Q: The target is a bacterial 2'-5' RNA ligase: MRRIIAHAIRGEAKIAHEAITRDLAEKFDSFPIHERIPPHLTLKRWFELDEQGVDALYKTLDAFAASQKQSHYSLSGFGNFGEGVIYVDVVPSAKMLQSEVALLDVLRKVEGMTFDEFDKGSDFHFHATVAMRALKPFDFNQIWNYLKTVPQPDFKMKFDNIAVFKKPVDVWEVERIWELSS

The starting minibinder is: MTLEELDREIWAVYERLSKLGDPFSILEDGGVADAPPENRAELEELQRRFFELVRRKRAEERAAR

Computed backbone of the complex, before any changes:
């Protein structure tokens, strides 16, 4: 069972992100992200654990969430990683970046936890992807110019949760959410 | 590198990656494990290059603000 750890984007921002990804998939035949994964900000890239490892992970996250204070970020406009990826841009607070580093530090103590070279904390660039090139080509300029004409994302957000997402087959789903301390 | 040069290189890397594996699984999920075994080493290198270029682009965009 593959898992990631992410911040779950909730509320009006979740609805807006899902609407954008659906709109782009319908109009431009882009990859239907809204059917594959809920709106999120990745904190820890994929891993697999046995049942004992999952139990240890959950106890680790219980303790982390009980001690880790909430912070803030904003969702602000669109950006791109060249012609293959378009996203809603994220402006994290310094405290949010520190929280990701702290999370990665406690996760290193979970037996069986694996890290790739991109699990680096503060060097990680947050983004909420809305379009990726599917098996069929999409016209980046057409999508990018279209996005200039729609309401620009502008949400003041709380970094108030971390979640474990699981991928049983091909669709990521929220397994559990931990609320961070107020 | 200029933003135009970075965008061209980012696309070239993405295009190559998409021919060898699934960009959604690799870039969003963080893994090459589902790719054909013969492609995994190149996909790891392409993923590394992609994120390095993306990091540089973000830094150039911040400097221009």
């Amino acid at each position: 069972m593959r898992r990631i750890i992410a911040h779950a984007i909730r509320g009006e921002a979740k609805i807006a992100h899902e609407a954008i990804t659906r709109d782009l998939a319908e109009k431009f035949d882009s990859f239907p992200i809204h059917e594959r994964i809920p709106p999120h900000l990745t904190l820890k890239r994929w891993f697999e654990l046995d049942e004992q490892g999952v139990d240890a992970l959950y106890k680790t996250l219980d303790a982390f969430a009980a001690s880790q204070k909430q912070s803030h970020y904003s969702l602000s406009g669109f950006g791109n990683f060249g012609e293959g990826v378009i996203y809603v841009d994220v402006v994290p607070s310094a405290k949010m970046l520190q929280s990701e580093v702290a999370l990665l530090d406690v996760l290193r103590k979970v037996e069986g936890m694996t890290f790739d070279e991109f699990d680096k904390g503060s060097d990680f660039h947050f983004h909420a992807t809305v379009a990726m090139r599917a098996l069929k080509p999409f016209d980046f300029n057409q999508i990018w110019n279209y996005l200039k004409t729609v309401p620009q994302p502008d949400f003041k957000m709380k970094f108030d949760n971390i979640a474990v997402f699981k991928k049983p087959v091909d669709v990521w789903e929220v397994e559990r959410i931990w609320e961070l301390s107020s | 590198m200029t933003l135009e040069e970075l965008d061209r290189e980012i696309w070239a890397v993405y295009e190559r990656l998409s021919k060898l594996g699934d960009p959604f699984s690799i870039l969003e999920d963080g893994g090459v494990a589902d790719a054909p075994p013969e492609n995994r080493a190149e996909l790891e290198e392409l993923q590394r290059r992609f994120f390095e270029l993306v990091r540089r682009k973000r830094a150039e965009e911040r400097a221009a603000r």

A: All structures and changes in binding described here are computed predictions, not laboratory measurements.

Q: What do the binder substitutions E28D and R62Y do?

A: The variant is much less likely to bind, by the model. In helix 2, E28 hydrogen-bonds to target T129 and rests against M132. The shorter aspartate meets target I4, H40 and T42 instead, and the binder shifts. Neither side chain at 62 makes a lasting contact, so lost reach at 28 may matter, though it isn't tested alone.

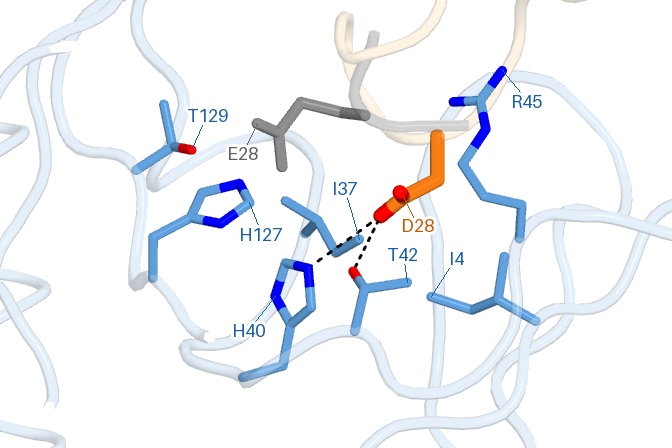
E28D, with the old side chain gray, the new one orange and target residues, including H40, T42 and T129, blue. Dashes in these pictures mark polar contacts in a single prediction; only those that persist from model to model count as bonds in the text.

Q: And E28H with F51M?

A: The predicted chance of binding is about the same, so the start remains the reference. Histidine trades target T129 and M132 for H40 and W172. In helix 3, methionine keeps the phenylalanine's contact with target F118 and adds F124. Gains and losses may cancel.

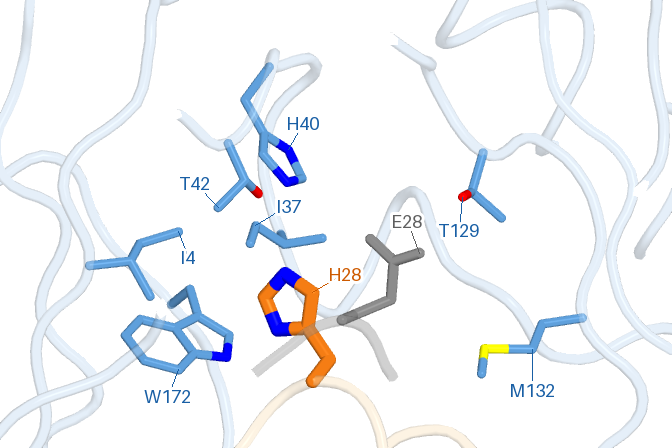
E28H near target H40, T129, M132 and W172.

Q: How about D29E and R55T?

A: By the model, this variant is more likely to bind, and it becomes the reference. Glutamate keeps the aspartate's salt bridge to target K167 and its hydrogen bonds to W46 and W172, while also packing against W46. The extra length may help, since position 55 has no stable contact before or after.

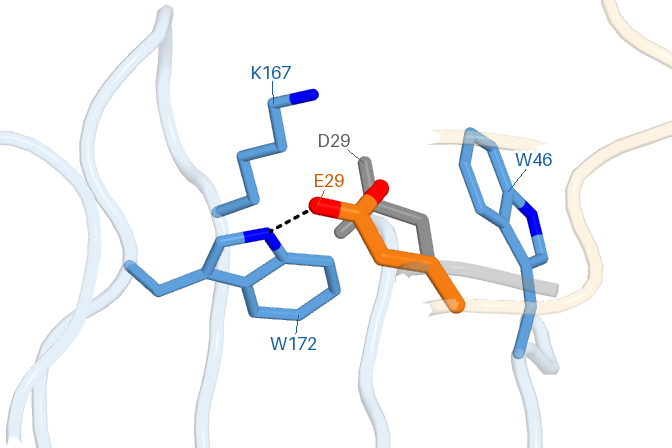
D29E beside target W46, K167 and W172.

Q: What happens with Y14Q and Q47D?

A: Binding becomes far less likely in the model. From helix 1, Y14 lies against target G84, V85, M132 and R133; glutamine retains only G84. Aspartate at 47 turns a hydrogen bond with target R45 into a salt bridge, but sits near the like-charged D116. Lost ring packing and repulsion could both contribute.

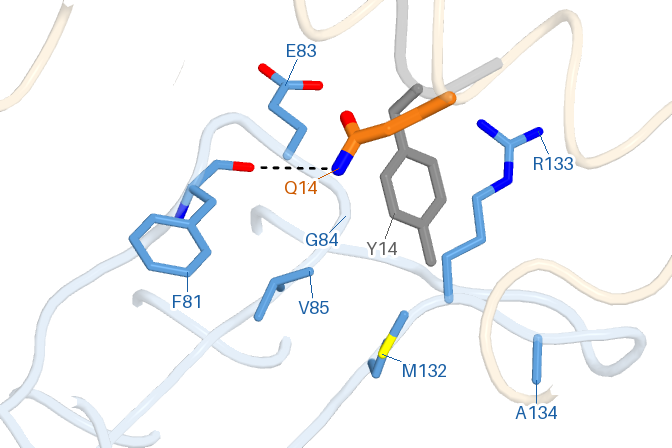
Y14Q near target G84, V85, M132 and R133.

Q: What about E29L with F51V?

A: The model rates this variant more likely to bind, making it the reference, with R55T carried along. Leucine gives up the salt bridge to target K167 but packs against I4 and W172 and keeps the backbone hydrogen bond to W46. This suggests that nonpolar contact can replace charge here. The smaller valine loses target R45 yet still reaches F118 and F124. Either substitution could supply the gain.

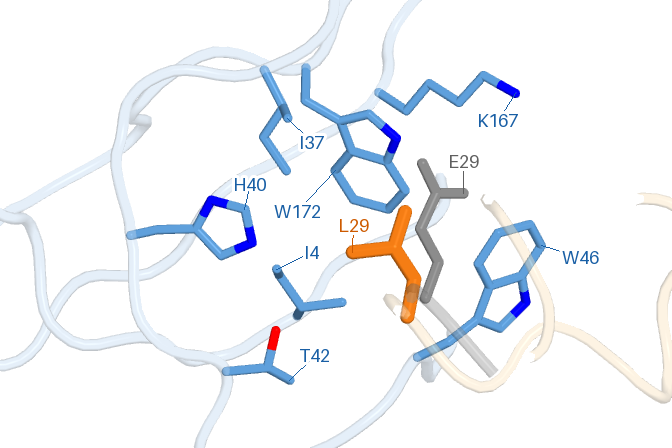
E29L among target I4, W46, K167 and W172.

Q: How do F24R and R58L fare?

A: The variant is far less likely to bind, the model says. F24, in helix 2, nestles against target R36, I37, M132 and L135; arginine leaves that patch and approaches the positive R2 as the binder moves. Leucine at 58 cannot reproduce the salt bridge to target D89 or the hydrogen bonds to the backbone of V90, D123 and F126, and only grazes Y87.

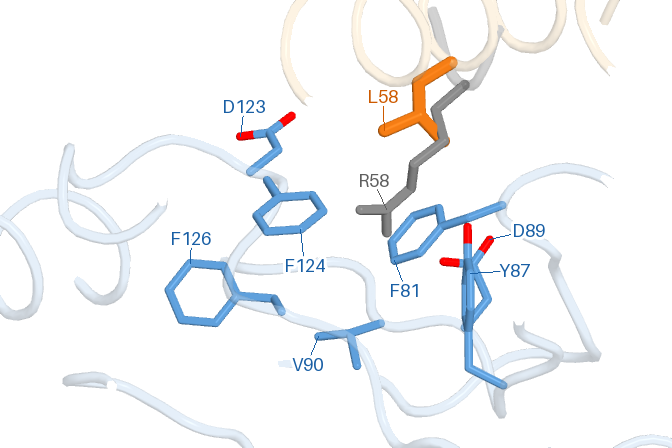
R58L near target Y87, D89, V90, D123 and F126.

Q: And E28Q with D34A?

A: These make binding less likely, by the model. Glutamine preserves the glutamate's contacts with target T42, H127, T129 and M132. Alanine, in the binder's loop, still touches target W46 but loses the salt bridge to R2. That loss is a plausible cause, though both substitutions remove a negative charge.

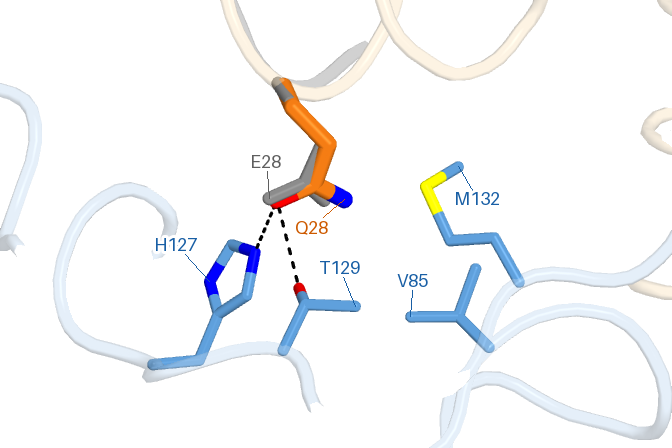
E28Q beside target H127, T129 and M132.

Q: What comes of E28P and K57E?

A: Predicted binding is much less likely. The model cannot place this binder with confidence, so its new contacts are unknown. Proline may distort helix 2 and cannot make the side-chain hydrogen bonds of E28, while K57E reverses the charge of a residue that hydrogen-bonds to target N80.

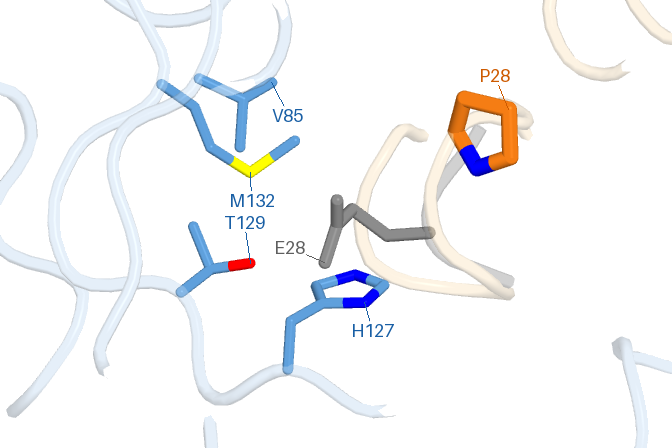
E28P with target H127, T129 and M132.

Q: What do Y14H and G30V do?

A: The model finds this variant much less likely to bind. Like glutamine earlier, histidine keeps only target G84, losing V85, M132 and A134, and the binder settles differently. Both glycine and valine at 30 merely brush the target, although valine could restrict the loop. The tyrosine's reach again seems useful.

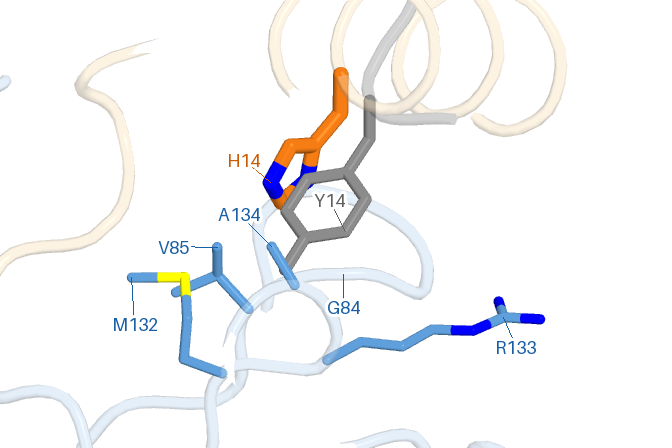
Y14H near target G84, V85, M132 and A134.

Q: How about S25E and L27K?

A: The chance of binding falls sharply in the model. Glutamate hydrogen-bonds to target T42, where serine had no regular partner, and the backbone at 27 switches from target R45 to K167. The binder moves and F24 loses target R36, so the added charges may displace helix 2.

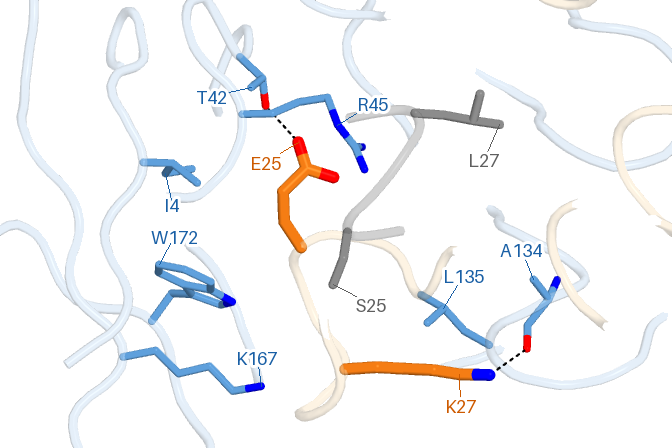
L27K and S25E near target T42, R45 and K167, with the old binder overlaid on the new pose.

Q: And F24M with G31F?

A: This variant is less likely to bind, by the model. Methionine leaves the patch around target I37 for F118, and in the altered pose binder I26 and L27 lose their backbone hydrogen bonds to target R45. Position 31 only skims target W46 with either residue. Being nonpolar may not be enough at 24.

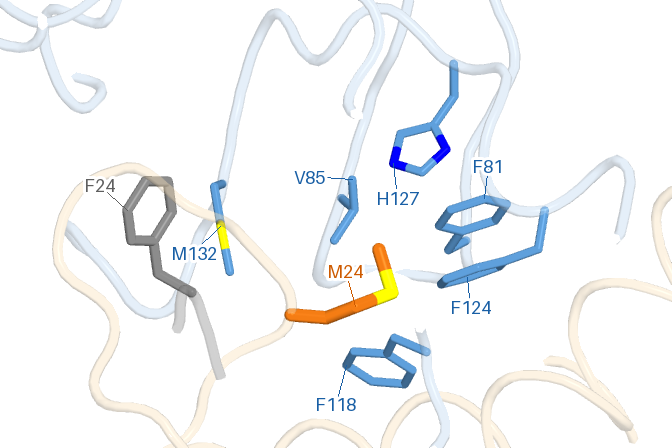
F24M near target F118 and M132, with the old binder superimposed on the new pose.

Q: What happens with L27D and G30Y?

A: The model makes binding less likely. Position 27 loses its backbone hydrogen bond to target R45, and neither new residue finds a lasting partner. The binder shifts, taking F24 off target R36 and I37. A charge at 27 or bulk at 30 could be responsible.

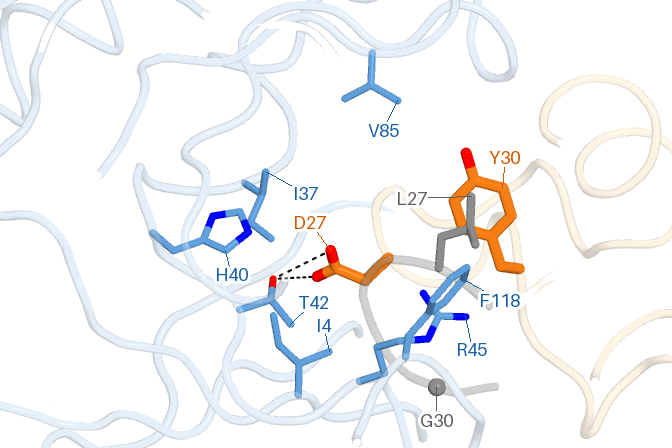
L27D and G30Y near target I37, T42 and R45, with the old binder laid over the new pose.

Q: What about G30F with D34G?

A: By the model, the variant is less likely to bind. The new ring hardly reaches target W172, and glycine at 34 forfeits the salt bridge to target R2, as alanine did. Binder F24 also slips off target R36, I37 and L135, suggesting that this loop helps position helix 2.

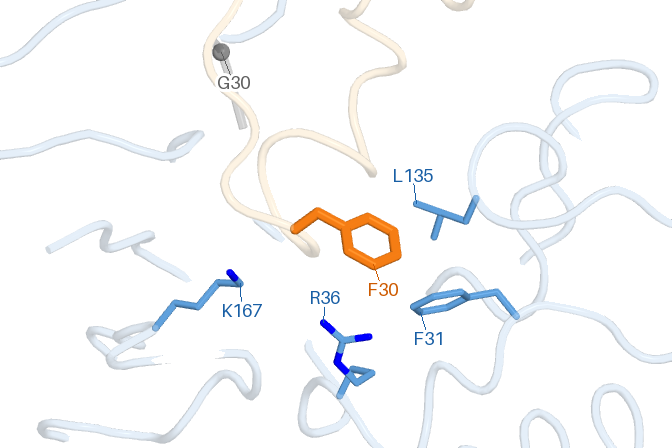
G30F with target F31, R36, L135 and K167, the old binder overlaid on the new pose.

Q: How do F24Y and E28R fare?

A: Binding is far less likely, according to the model. Tyrosine keeps only target L135 from the phenylalanine's patch, perhaps because its hydroxyl fits poorly. Arginine still meets target T129 and M132, but loses the hydrogen bonds to T42 and H127 and reverses the charge.

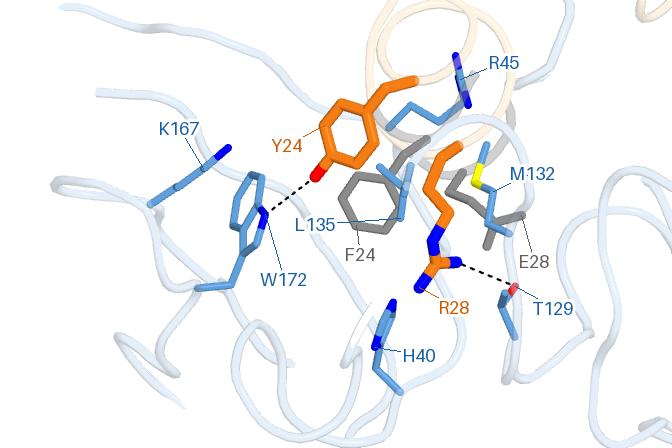
E28R and F24Y near target T129, M132 and L135.

Q: And F24R with L27I?

A: The model judges this variant less likely to bind. Arginine again abandons the patch and nears the like-charged target R2 in a shifted pose. Isoleucine keeps the backbone hydrogen bond to target R45 and adds packing against I4, T42 and W172, apparently too little to compensate.

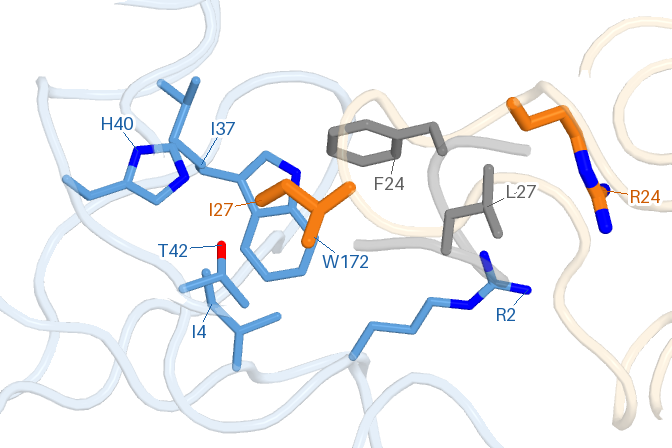
F24R and L27I near target R2, I4, T42 and W172, with the old binder superimposed on the new pose.

Q: Which design is best overall?

A: The one with D29L, F51V and R55T relative to the start. By the model, it is much more likely to bind than the starting design, and its interface is confidently predicted.

Its sequence is: MTLEELDREIWAVYERLSKLGDPFSILELGGVADAPPENRAELEELQRRFVELVTRKRAEERAAR

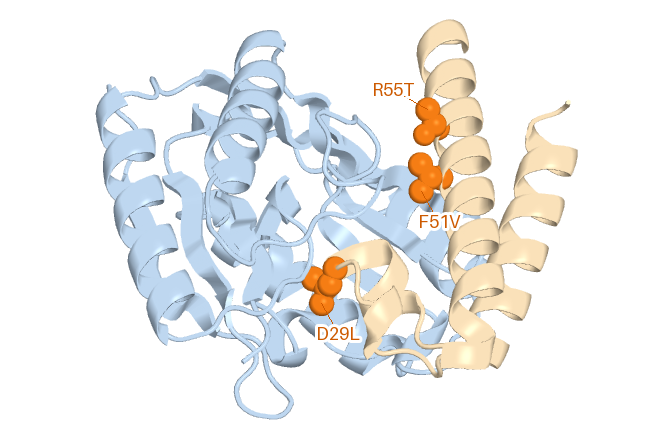
The final complex, with the target pale blue, the binder pale orange and side chains that differ from the start as orange spheres.

Q: What does this target want from a binder?

A: Substitutions come in pairs, so individual preferences are inferences. The predictions favor tyrosine at binder position 14, against target G84, V85 and M132, and phenylalanine at 24, against R36, I37, M132 and L135. They favor leucine at 29 beside target I4 and W172, and a nonpolar residue at 51, where valine suffices, against F118 and F124.

Among polar contacts, they favor keeping binder E28 by target H127 and T129, although histidine appears tolerable, along with D34 by target R2, K57 by N80 and R58 by D89. They disfavor smaller polar residues at 14, every tested replacement of F24, charge at 27, aspartate, proline or arginine at 28, larger residues in place of G30, and like charges near target R2 or D116.